# Fitting a minibinder to a bacterial fatty acid hydroxylase domain

A tryptophan, with an arginine and a lysine close by, marks one end of a leucine-rich helical surface on a bacterial fatty acid hydroxylase domain-containing protein. That protein is our target, and the binder is a 68-residue minibinder that faces it with two helices. All structures and binding changes here are computational predictions, not experimental observations.

Target sequence: MRSVRPGVMNNSLYPYLLFWGVGLLCFVAEWLYPARPISYRSVLWKDLLALGLYNVSFLLVVQVTDRIPIPQYLPMGLSNLPSVWKLLLFYLVEDFGLYWVHRLMHSRPVWPVHRWHHSPTSLYWLGGIRATIPHIALFNLIYVAALPLLHEASAWVFQVIMVEHIVRNNWMHLNVTWHSAWLEWVFVTPRYHHIHHSSDPAHQSKNLGALLTIWDRLFGTYYNPDRVQGPLSFGLNERVAPARLVIGV

Starting binder: SLREILKKQIKGMLDFFAAVMNAAKLIIKAINTGDTSSETIKAITTAAEEVIKKYEEVDKLFDESPIQ

Co-folded model of the target and the binder:
Amino acid sequence: MRSVRPGVMNNSLYPYLLFWGVGLLCFVAEWLYPARPISYRSVLWKDLLALGLYNVSFLLVVQVTDRIPIPQYLPMGLSNLPSVWKLLLFYLVEDFGLYWVHRLMHSRPVWPVHRWHHSPTSLYWLGGIRATIPHIALFNLIYVAALPLLHEASAWVFQVIMVEHIVRNNWMHLNVTWHSAWLEWVFVTPRYHHIHHSSDPAHQSKNLGALLTIWDRLFGTYYNPDRVQGPLSFGLNERVAPARLVIGV
Amino acid sequence: SLREILKKQIKGMLDFFAAVMNAAKLIIKAINTGDTSSETIKAITTAAEEVIKKYEEVDKLFDESPIQ
């Protein structure tokens, strides 16, 4: 749903089946190996409303951002790159942009746009779906800015990106006890991102990466998951009316 | 009764999604026609306020549930 190849859009059920199929697998994993106890009854209805709103908000954002002209200005050498290198360059550029937009959203003036995402008091596979229209727009602008890097890329590249974009949010918020410090040298893991959502002041504005951990390490926002002492708590350290959370003000 | 509580909760969620779809239709129409008139802006604003109202009503229905 979030990843679209230019000039190719269909009404396939595949993205929806993938999303819910992954959701079922995530639920089973969380049921078998939970990091923390969760009452799904108490949280699921809020996130179902947020999911519905997210899908409509995304369509509205795309209506606007599809009108942005995308220059075809790749240097001749870059246009000739094998598709695998276009994919890697795309992710490097997109993830760099997402890191800085995410960091912007944690700044005092922009925080109202992002804090709905931090309002859940329990994290689980669907618990990261709360995103305001400005939040979605900022991330989509980074995606649009990186699209020229995929000029003449093979179709499989767009499939990989689509799948990863659909499942990324589930992965980052997954409530499982499994972890790998080795994997965290390169990639964001559930526990890495759980620290980002922590209400503990020591964790504030840390671990901002979406896919790669390198940006947090390079730009001074890294918090080592192995250094966490005691259980994590989630939610906002402020009271905000529900309407303000949803609008992003 | 439990059945009545569930009916109200489901109805509330359906009303929320109806409000969302109405707001989206107005916004998409404005984008597609280029209509920036004050009448259109006001209609969109009113529709957005209705979405917020319905969200708060659903939140209240689940906060007051004895099922928690």
């Amino acid at each position: 749903m979030r990843s679209v190849r230019p000039g190719v859009m269909n009404n396939s059920l595949y993205p929806y089946l993938l999303f819910w199929g992954v959701g079922l697998l995530c639920f089973v994993a969380e049921w078998l190996y939970p990091a923390r106890p969760i009452s799904y009854r108490s949280v699921l209805w809020k996130d179902l409303l947020a999911l519905g709103l997210y899908n409509v908000s995304f369509l509205l954002v795309v209506q606007v951002t599809d009108r942005i002209p995308i220059p075809q200005y790749l240097p001749m050498g870059l246009s000739n790159l094998p598709s695998v290198w276009k994919l890697l360059l795309f992710y490097l550029v997109e993830d760099f942009g997402l890191y800085w937009v995410h960091r912007l959203m944690h700044s005092r003036p922009v925080w109202p746009v992002h804090r709905w995402h931090h309002s859940p008091t329990s994290l689980y596979w669907l618990g990261g779906i709360r995103a305001t229209i400005p939040h979605i727009a900022l991330f989509n602008l980074i995606y649009v800015a990186a699209l020229p890097l995929l000029h003449e890329a093979s179709a499989w590249v767009f499939q990989v990106i689509m799948v990863e974009h659909i499942v990324r949010n589930n992965w980052m918020h997954l409530n499982v006890t499994w972890h790998s410090a080795w994997l965290e040298w390169v990639f964001v893991t559930p526990r890495y991102h759980h620290i980002h959502h922590s209400s503990d002041p020591a964790h504030q504005s840390k671990n901002l990466g979406a896919l790669l951990t390198i940006w947090d390490r390079l730009f001074g926002t890294y918090y080592n998951p192995d250094r966490v002492q005691g259980p994590l708590s989630f939610g906002l350290n402020e009271r905000v009316a529900p309407a303000r959370l949803v609008i992003g003000v | 009764s439990l059945r009545e509580i569930l009916k109200k909760q489901i109805k509330g969620m359906l009303d929320f999604f109806a409000a969302v779809m109405n707001a989206a239709k107005l916004i998409i129409k404005a984008i597609n026609t280029g209509d920036t008139s004050s009448e259109t802006i006001k209609a969109i604003t009113t529709a957005a306020e209705e979405v917020i109202k319905k969200y708060e009503e659903v939140d209240k229905l689940f906060d007051e549930s004895p099922i928690q």

Each variant mutates the current lead, the best binder so far. Its mutations carry forward only if it becomes the new lead.

## 1. Val58Leu

Q: Binder Val58, on the second helix, rests against the target's Trp45 and Leu49. What does Val58Leu do?

A: Predicted affinity decreases, and the binder has no reliable placement on the target. Leucine is just as hydrophobic but reaches farther, so space may be limited here.

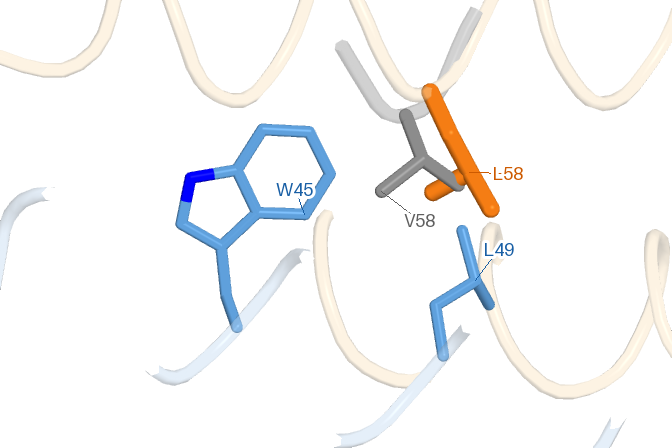
Val58Leu beside target Trp45 and Leu49, with the old side chain in gray, the new one in orange and target residues in blue. These views use one predicted model apiece and draw its polar contacts as dashes; the text goes by what most predictions agree on, which may be fewer bonds.

## 2. Met13Leu + Val58Ile + Asp59Gly + Ile67Ala

Q: On the target, Leu49 meets binder Met13 and Val58, Trp45 meets Val58 and Asp59, and Arg41 meets Ile67. What if all four binder residues change?

A: The variant is predicted to bind more weakly, and its position is uncertain. Glycine could loosen the second helix, but no single mutation can be blamed.

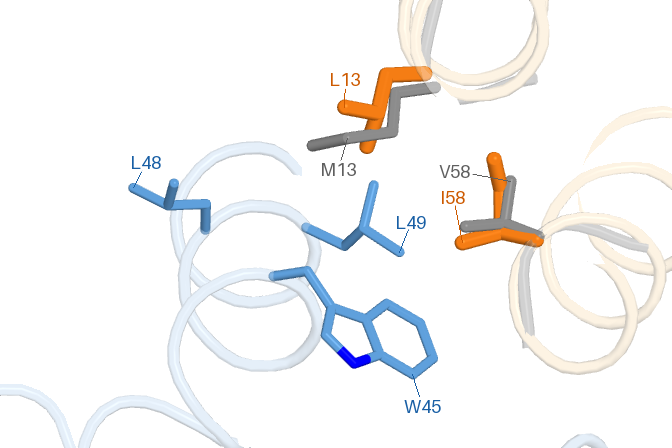
Val58Ile and Met13Leu near target Trp45, Leu48 and Leu49.

## 3. Val20Leu

Q: Binder Val20, on the first helix, touches target Leu53 and Val56. How does Val20Leu fare?

A: Predicted affinity increases greatly, making this the current lead. Leu20 keeps both contacts and reaches target Gly52. Glycine has no side chain, so leucine probably fills a hollow that valine leaves open. Contacts shift elsewhere too: binder Met13 gains target Trp45, while binder Ile31 trades a backbone hydrogen bond to Arg67 for contact with Gln63.

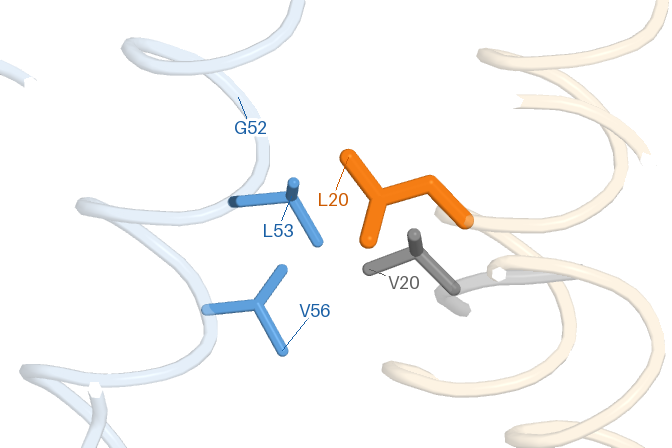
Val20Leu with target Gly52, Leu53 and Val56.

## 4. Leu20Lys + Ile28Trp + Glu56Trp + Asp59Leu

Q: Binder Leu20 covers target Gly52, Leu53 and Val56. Glu56 touches target Ala243, Asp59 forms a salt bridge with target Lys46, and Ile28 has no steady partner. What comes of replacing them?

A: Predicted affinity decreases sharply, with no dependable model of the complex. Burying lysine's charge and removing the acid opposite Lys46 are both plausible costs.

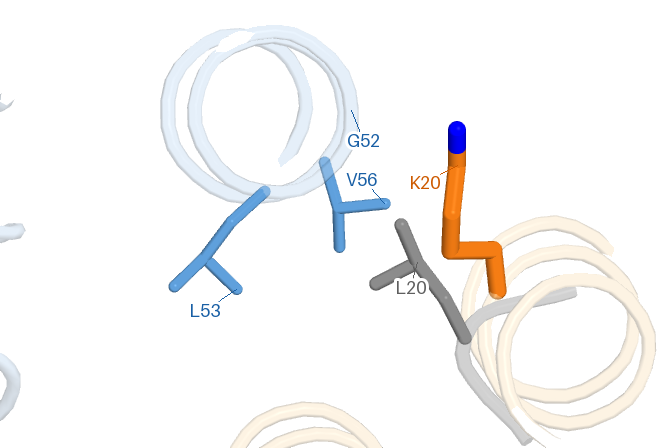
Leu20Lys with target Gly52, Leu53 and Val56.

## 5. Tyr55Phe + Val58Thr

Q: Binder Tyr55 lies against target Leu49, Leu53, Pro242 and Val246, and Val58 against Trp45 and Leu49. What if the first loses a hydroxyl and the second gains one?

A: This pair is predicted to bind much more weakly. Phe55 loses target Pro242 and Thr58 loses Trp45. Thinner packing may be responsible, though the two effects cannot be separated.

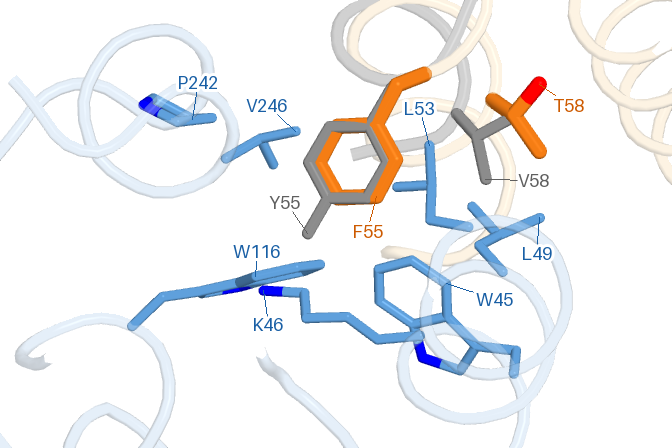
Tyr55Phe and Val58Thr among target Trp45, Leu49, Leu53, Pro242 and Val246.

## 6. Phe16Val + Phe17Leu + Ile52Val + Phe62His

Q: Binder Phe16 and Phe17 share target Leu49, and Phe16 also reaches Leu53. Ile52 meets target Ala243, and Phe62 meets Trp45. How do smaller residues compare?

A: There is a large decrease in predicted affinity, and no clear binding arrangement emerges. Together, the mutations probably remove too much hydrophobic surface.

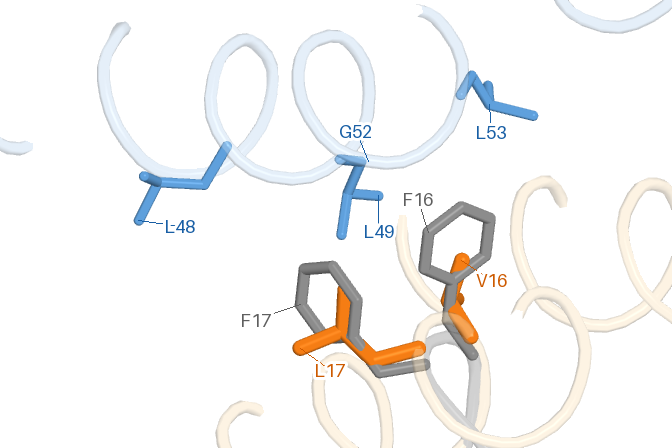
Phe17Leu and Phe16Val, laid onto the earlier design's pose, near target Leu48, Leu49, Gly52 and Leu53.

## 7. Phe16Ala

Q: The ring of binder Phe16 spans target Leu49 and Leu53. What happens with Phe16Ala alone?

A: The binder is predicted to bind far more weakly and cannot be placed with confidence. A methyl group presumably cannot cover both leucines, which suggests that this ring is a major anchor.

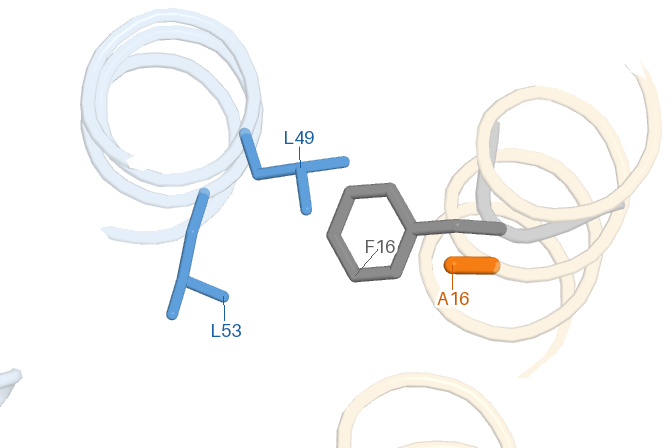
Phe16Ala opposite target Leu49 and Leu53.

## 8. Leu2Glu + Ala24Val + Phe62Met + Ile67Val

Q: In the binder, Leu2 makes no steady contact, Ala24 touches target Val56, Phe62 leans on target Trp45, and Ile67 grazes target Arg41. What do these four mutations bring?

A: Predicted affinity decreases. Val24 and Met62 keep the same partners, while neither Glu2 nor Val67 holds a contact. Methionine may cover the flat tryptophan less well than a ring does, but that is not isolated here.

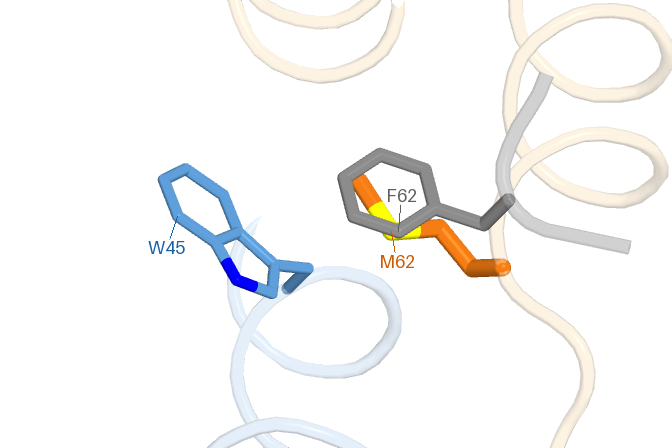
Phe62Met next to target Trp45.

## 9. Ile31Leu + Ile52Arg + Asp59Glu + Phe62Trp

Q: Binder Ile31, Ile52 and Phe62 touch target Gln63, Ala243 and Trp45 respectively, and Asp59 pairs with target Lys46. How does this combination do?

A: It is predicted to bind much more weakly, leaving no trustworthy contacts to inspect. Arginine may suit its nonpolar surroundings poorly, or the new tryptophan may crowd the target's.

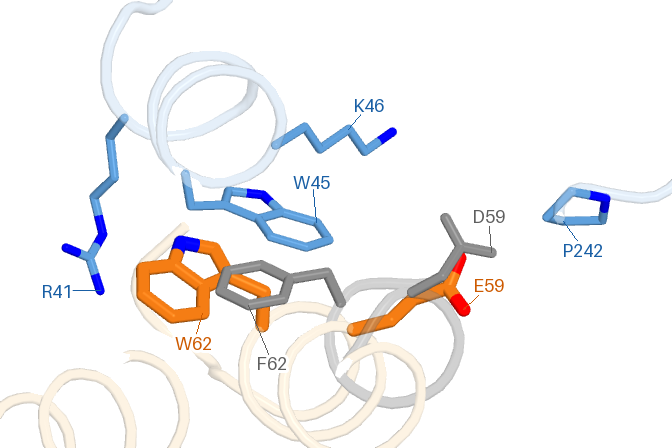
Asp59Glu and Phe62Trp with target Arg41, Trp45, Lys46 and Pro242.

## 10. Phe17Tyr + Leu20Ile + Glu56Ile + Phe62Gln

Q: Binder Leu20 sits over target Gly52, Leu53 and Val56, while Phe17, Glu56 and Phe62 meet target Leu49, Ala243 and Trp45 respectively. What follows from mutating all four?

A: Predicted affinity decreases steeply, and the docking becomes uncertain. Isoleucine branches nearer the backbone than leucine and may fit differently, while glutamine gives up an aromatic surface. Either could contribute.

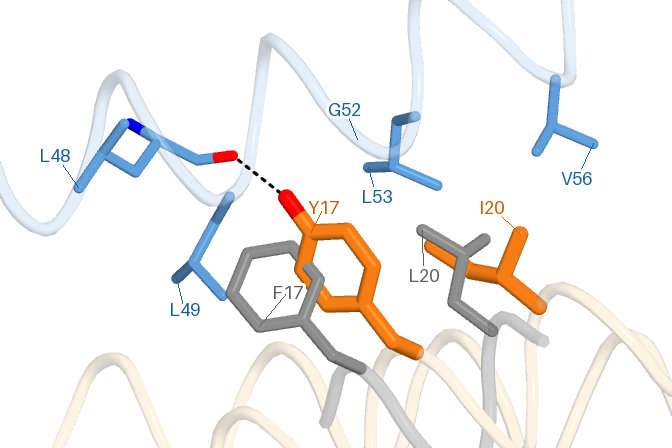
Leu20Ile and Phe17Tyr along target Leu48, Leu49, Gly52, Leu53 and Val56.

## 11. Gln9Lys + Ile10Leu + Leu20Ile + Ile31Val

Q: Binder Gln9 and Ile10 lack steady partners, Leu20 occupies the patch around target Gly52, and Ile31 touches target Gln63. What is the effect of this set?

A: The variant is predicted to bind far more weakly, without a convincing placement. Sharing Leu20Ile with the previous variant casts suspicion on that mutation, though it is never tested alone.

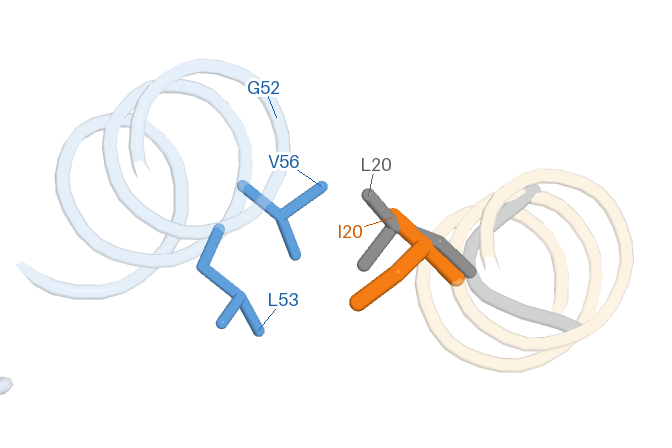
Leu20Ile, laid onto the earlier design's pose, with target Gly52, Leu53 and Val56.

## 12. Val58Phe

Q: Binder Val58 still contacts target Trp45 and Leu49. What does the aromatic ring of Val58Phe do here?

A: Predicted affinity decreases greatly. Phe58 touches the same residues, but the binder shifts. Its Ile31, Ile52 and Tyr55 lose target Gln63, Ala243 and Leu53 respectively, although its Glu64 gains a salt bridge to Lys46. As with Val58Leu, the side chain seems too large for the space.

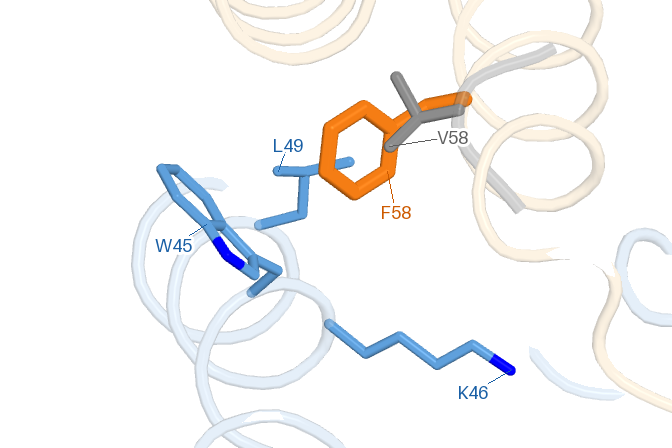
Val58Phe beside target Trp45, Lys46 and Leu49.

## 13. Gln9Glu + Ile28Leu

Q: Neither Gln9 nor Ile28 of the binder touches the target consistently. What happens when they become glutamate and leucine?

A: The variant is predicted to bind more tightly and becomes the current lead. Glu9 forms a salt bridge with target Arg41, and Leu28 reaches target Leu59. Arg41 also gains a hydrogen bond with binder Ser65 and packing from Ile67. Either mutation could help by extending the interface.

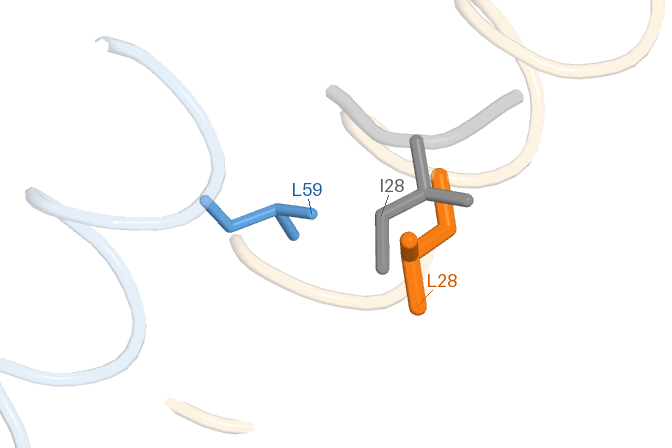
Ile28Leu next to target Leu59.

## 14. Glu9Gln

Q: Binder Glu9 pairs with target Arg41. What does Glu9Gln do while Leu28 stays in place?

A: Predicted affinity decreases. The salt bridge disappears, as does the hydrogen bond between binder Ser65 and Arg41. Glutamine is nearly the same shape but neutral, so the negative charge itself appears to matter. Glu9 stays.

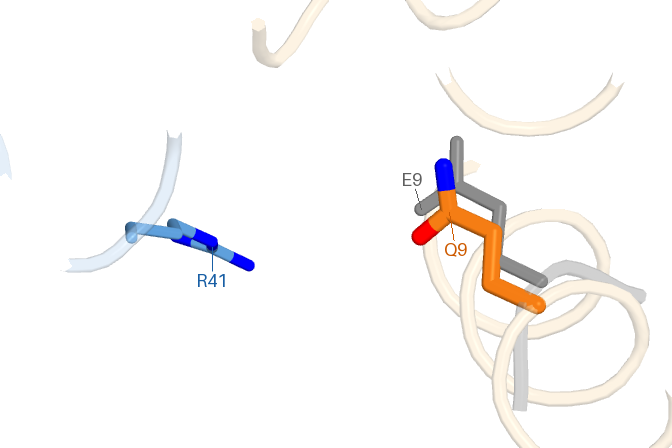
Glu9Gln opposite target Arg41.

## 15. Phe17Met

Q: In the current lead, Phe17 rests on target Leu48 and Leu49. How does Phe17Met compare?

A: It is predicted to bind more weakly. Met17 retains Leu49 but loses Leu48, suggesting that a slim, flexible chain covers this surface less well than a broad ring.

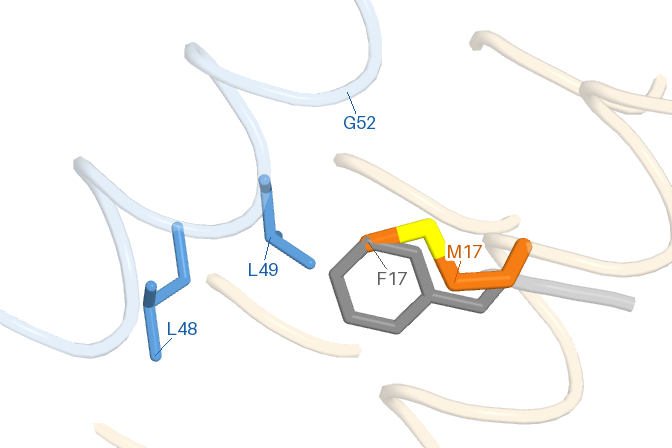
Phe17Met near target Leu48, Leu49 and Gly52.

## 16. Phe16Trp + Phe17Tyr

Q: Binder Phe16 contacts target Leu49 and Leu53, and Phe17 contacts Leu48 and Leu49. What about larger aromatics at both?

A: Predicted affinity decreases. Trp16 keeps its partners, while Tyr17 touches target Leu49 and Gly52 and hydrogen-bonds to the Leu48 backbone. Binder Leu28 gains contacts, but Ile52, Tyr55 and Glu56 lose target Val246, Trp116 and Ala243 respectively. The extra bulk may ease the second helix away from the target.

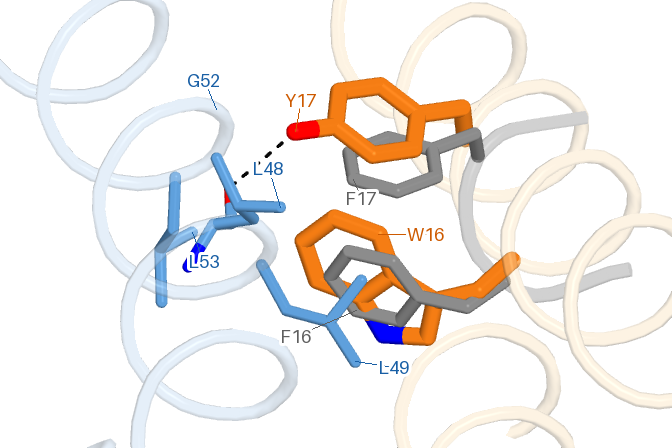
Phe16Trp and Phe17Tyr with target Leu48, Leu49, Gly52 and Leu53.

## 17. Gly12Ala + Ile27Ala + Val58Thr + Asp59Glu

Q: Binder Gly12 has no steady partner, Ile27 brushes target Val56 and Leu59, and Val58 meets target Trp45 and Leu49. Binder Asp59 touches Trp45 and Pro242 and pairs with Lys46. How do these mutations fare together?

A: Predicted affinity increases, and all four enter the current lead. Glu59 keeps aspartate's contacts and also lies against Lys46, while Thr58 holds both of valine's. Binder Ala27, Leu28 and Ile31 now all reach target Leu60.

A smaller residue at binder position 27 may allow a closer approach, and Ala12 may steady the helix, but the credit cannot be divided.

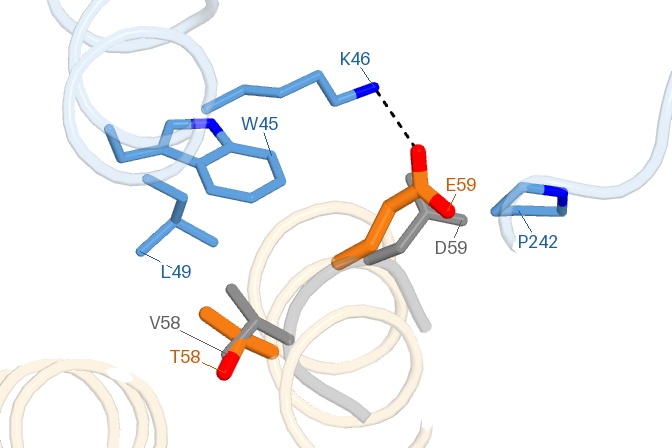
Asp59Glu and Val58Thr with target Trp45, Lys46, Leu49 and Pro242.

## 18. Ile52Leu + Tyr55Phe

Q: Binder Ile52 touches target Ala243 and Val246, and Tyr55 touches Leu49, Pro242 and Val246. What do leucine and phenylalanine change?

A: Predicted affinity is essentially unchanged, so the current lead stands. Leu52 exchanges target Ala243 for Ile247, and Phe55 adds target Leu53 and Trp116. Phe55 with Thr58 is costly in variant 5, so the effect of that pair seems to depend on the surrounding sequence.

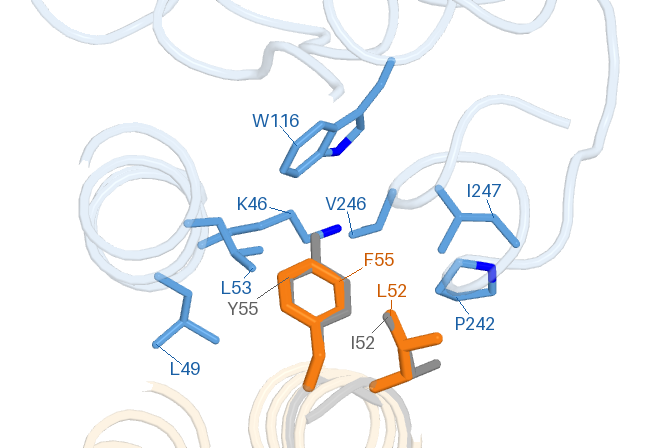
Tyr55Phe and Ile52Leu among target Leu49, Leu53, Trp116, Pro242, Val246 and Ile247.

## The resulting binder

Variant 17 is the best overall. It is predicted to bind much more tightly than the start, with a confidently modelled interface, and carries Gln9Glu + Gly12Ala + Val20Leu + Ile27Ala + Ile28Leu + Val58Thr + Asp59Glu.

Final binder: SLREILKKEIKAMLDFFAALMNAAKLALKAINTGDTSSETIKAITTAAEEVIKKYEETEKLFDESPIQ

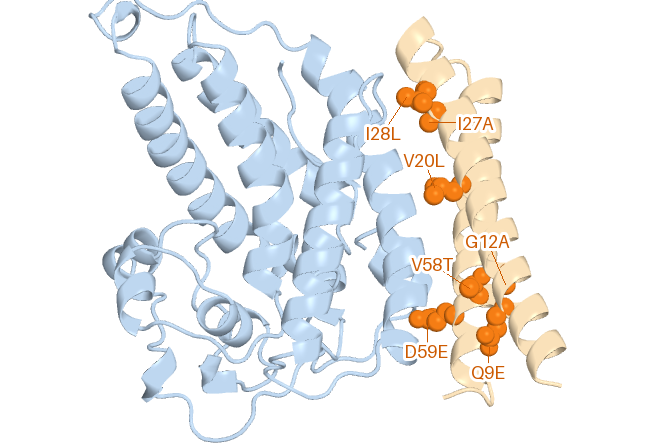
The whole final complex, with the target in pale blue, the binder in pale orange and side chains that differ from the start as orange spheres.

## What this target wants from a binder

The predictions favor a closely fitted hydrophobic core on the binder's first helix: leucine at position 20 over target Gly52, and phenylalanines at 16 and 17 around target Leu49. Single mutations support each choice. Farther along, binder Ala27, Leu28 and Ile31 gather around target Leu60, though their separate contributions are unknown.

On the second helix, the favored design has an aromatic ring at 55 against target Leu49, Pro242 and Val246. Target Trp45 is met by a compact valine or threonine at 58 and a phenylalanine at 62. Every variant replacing Phe62 has lower predicted affinity, but always with other mutations present.

At the edge, the predictions favor acids facing the target's positive charges. The evidence is direct for binder Glu9 with Arg41, and only suggestive for binder Glu59 with Lys46.

They disfavor shrinking the side chains at binder positions 16 or 17, enlarging both together, neutralizing Glu9, and putting leucine or phenylalanine at 58. Lysine and isoleucine at 20 also look risky, on evidence from combinations only. Size has to suit the location: the same valine-to-leucine mutation greatly increases predicted affinity at position 20 and decreases it at 58.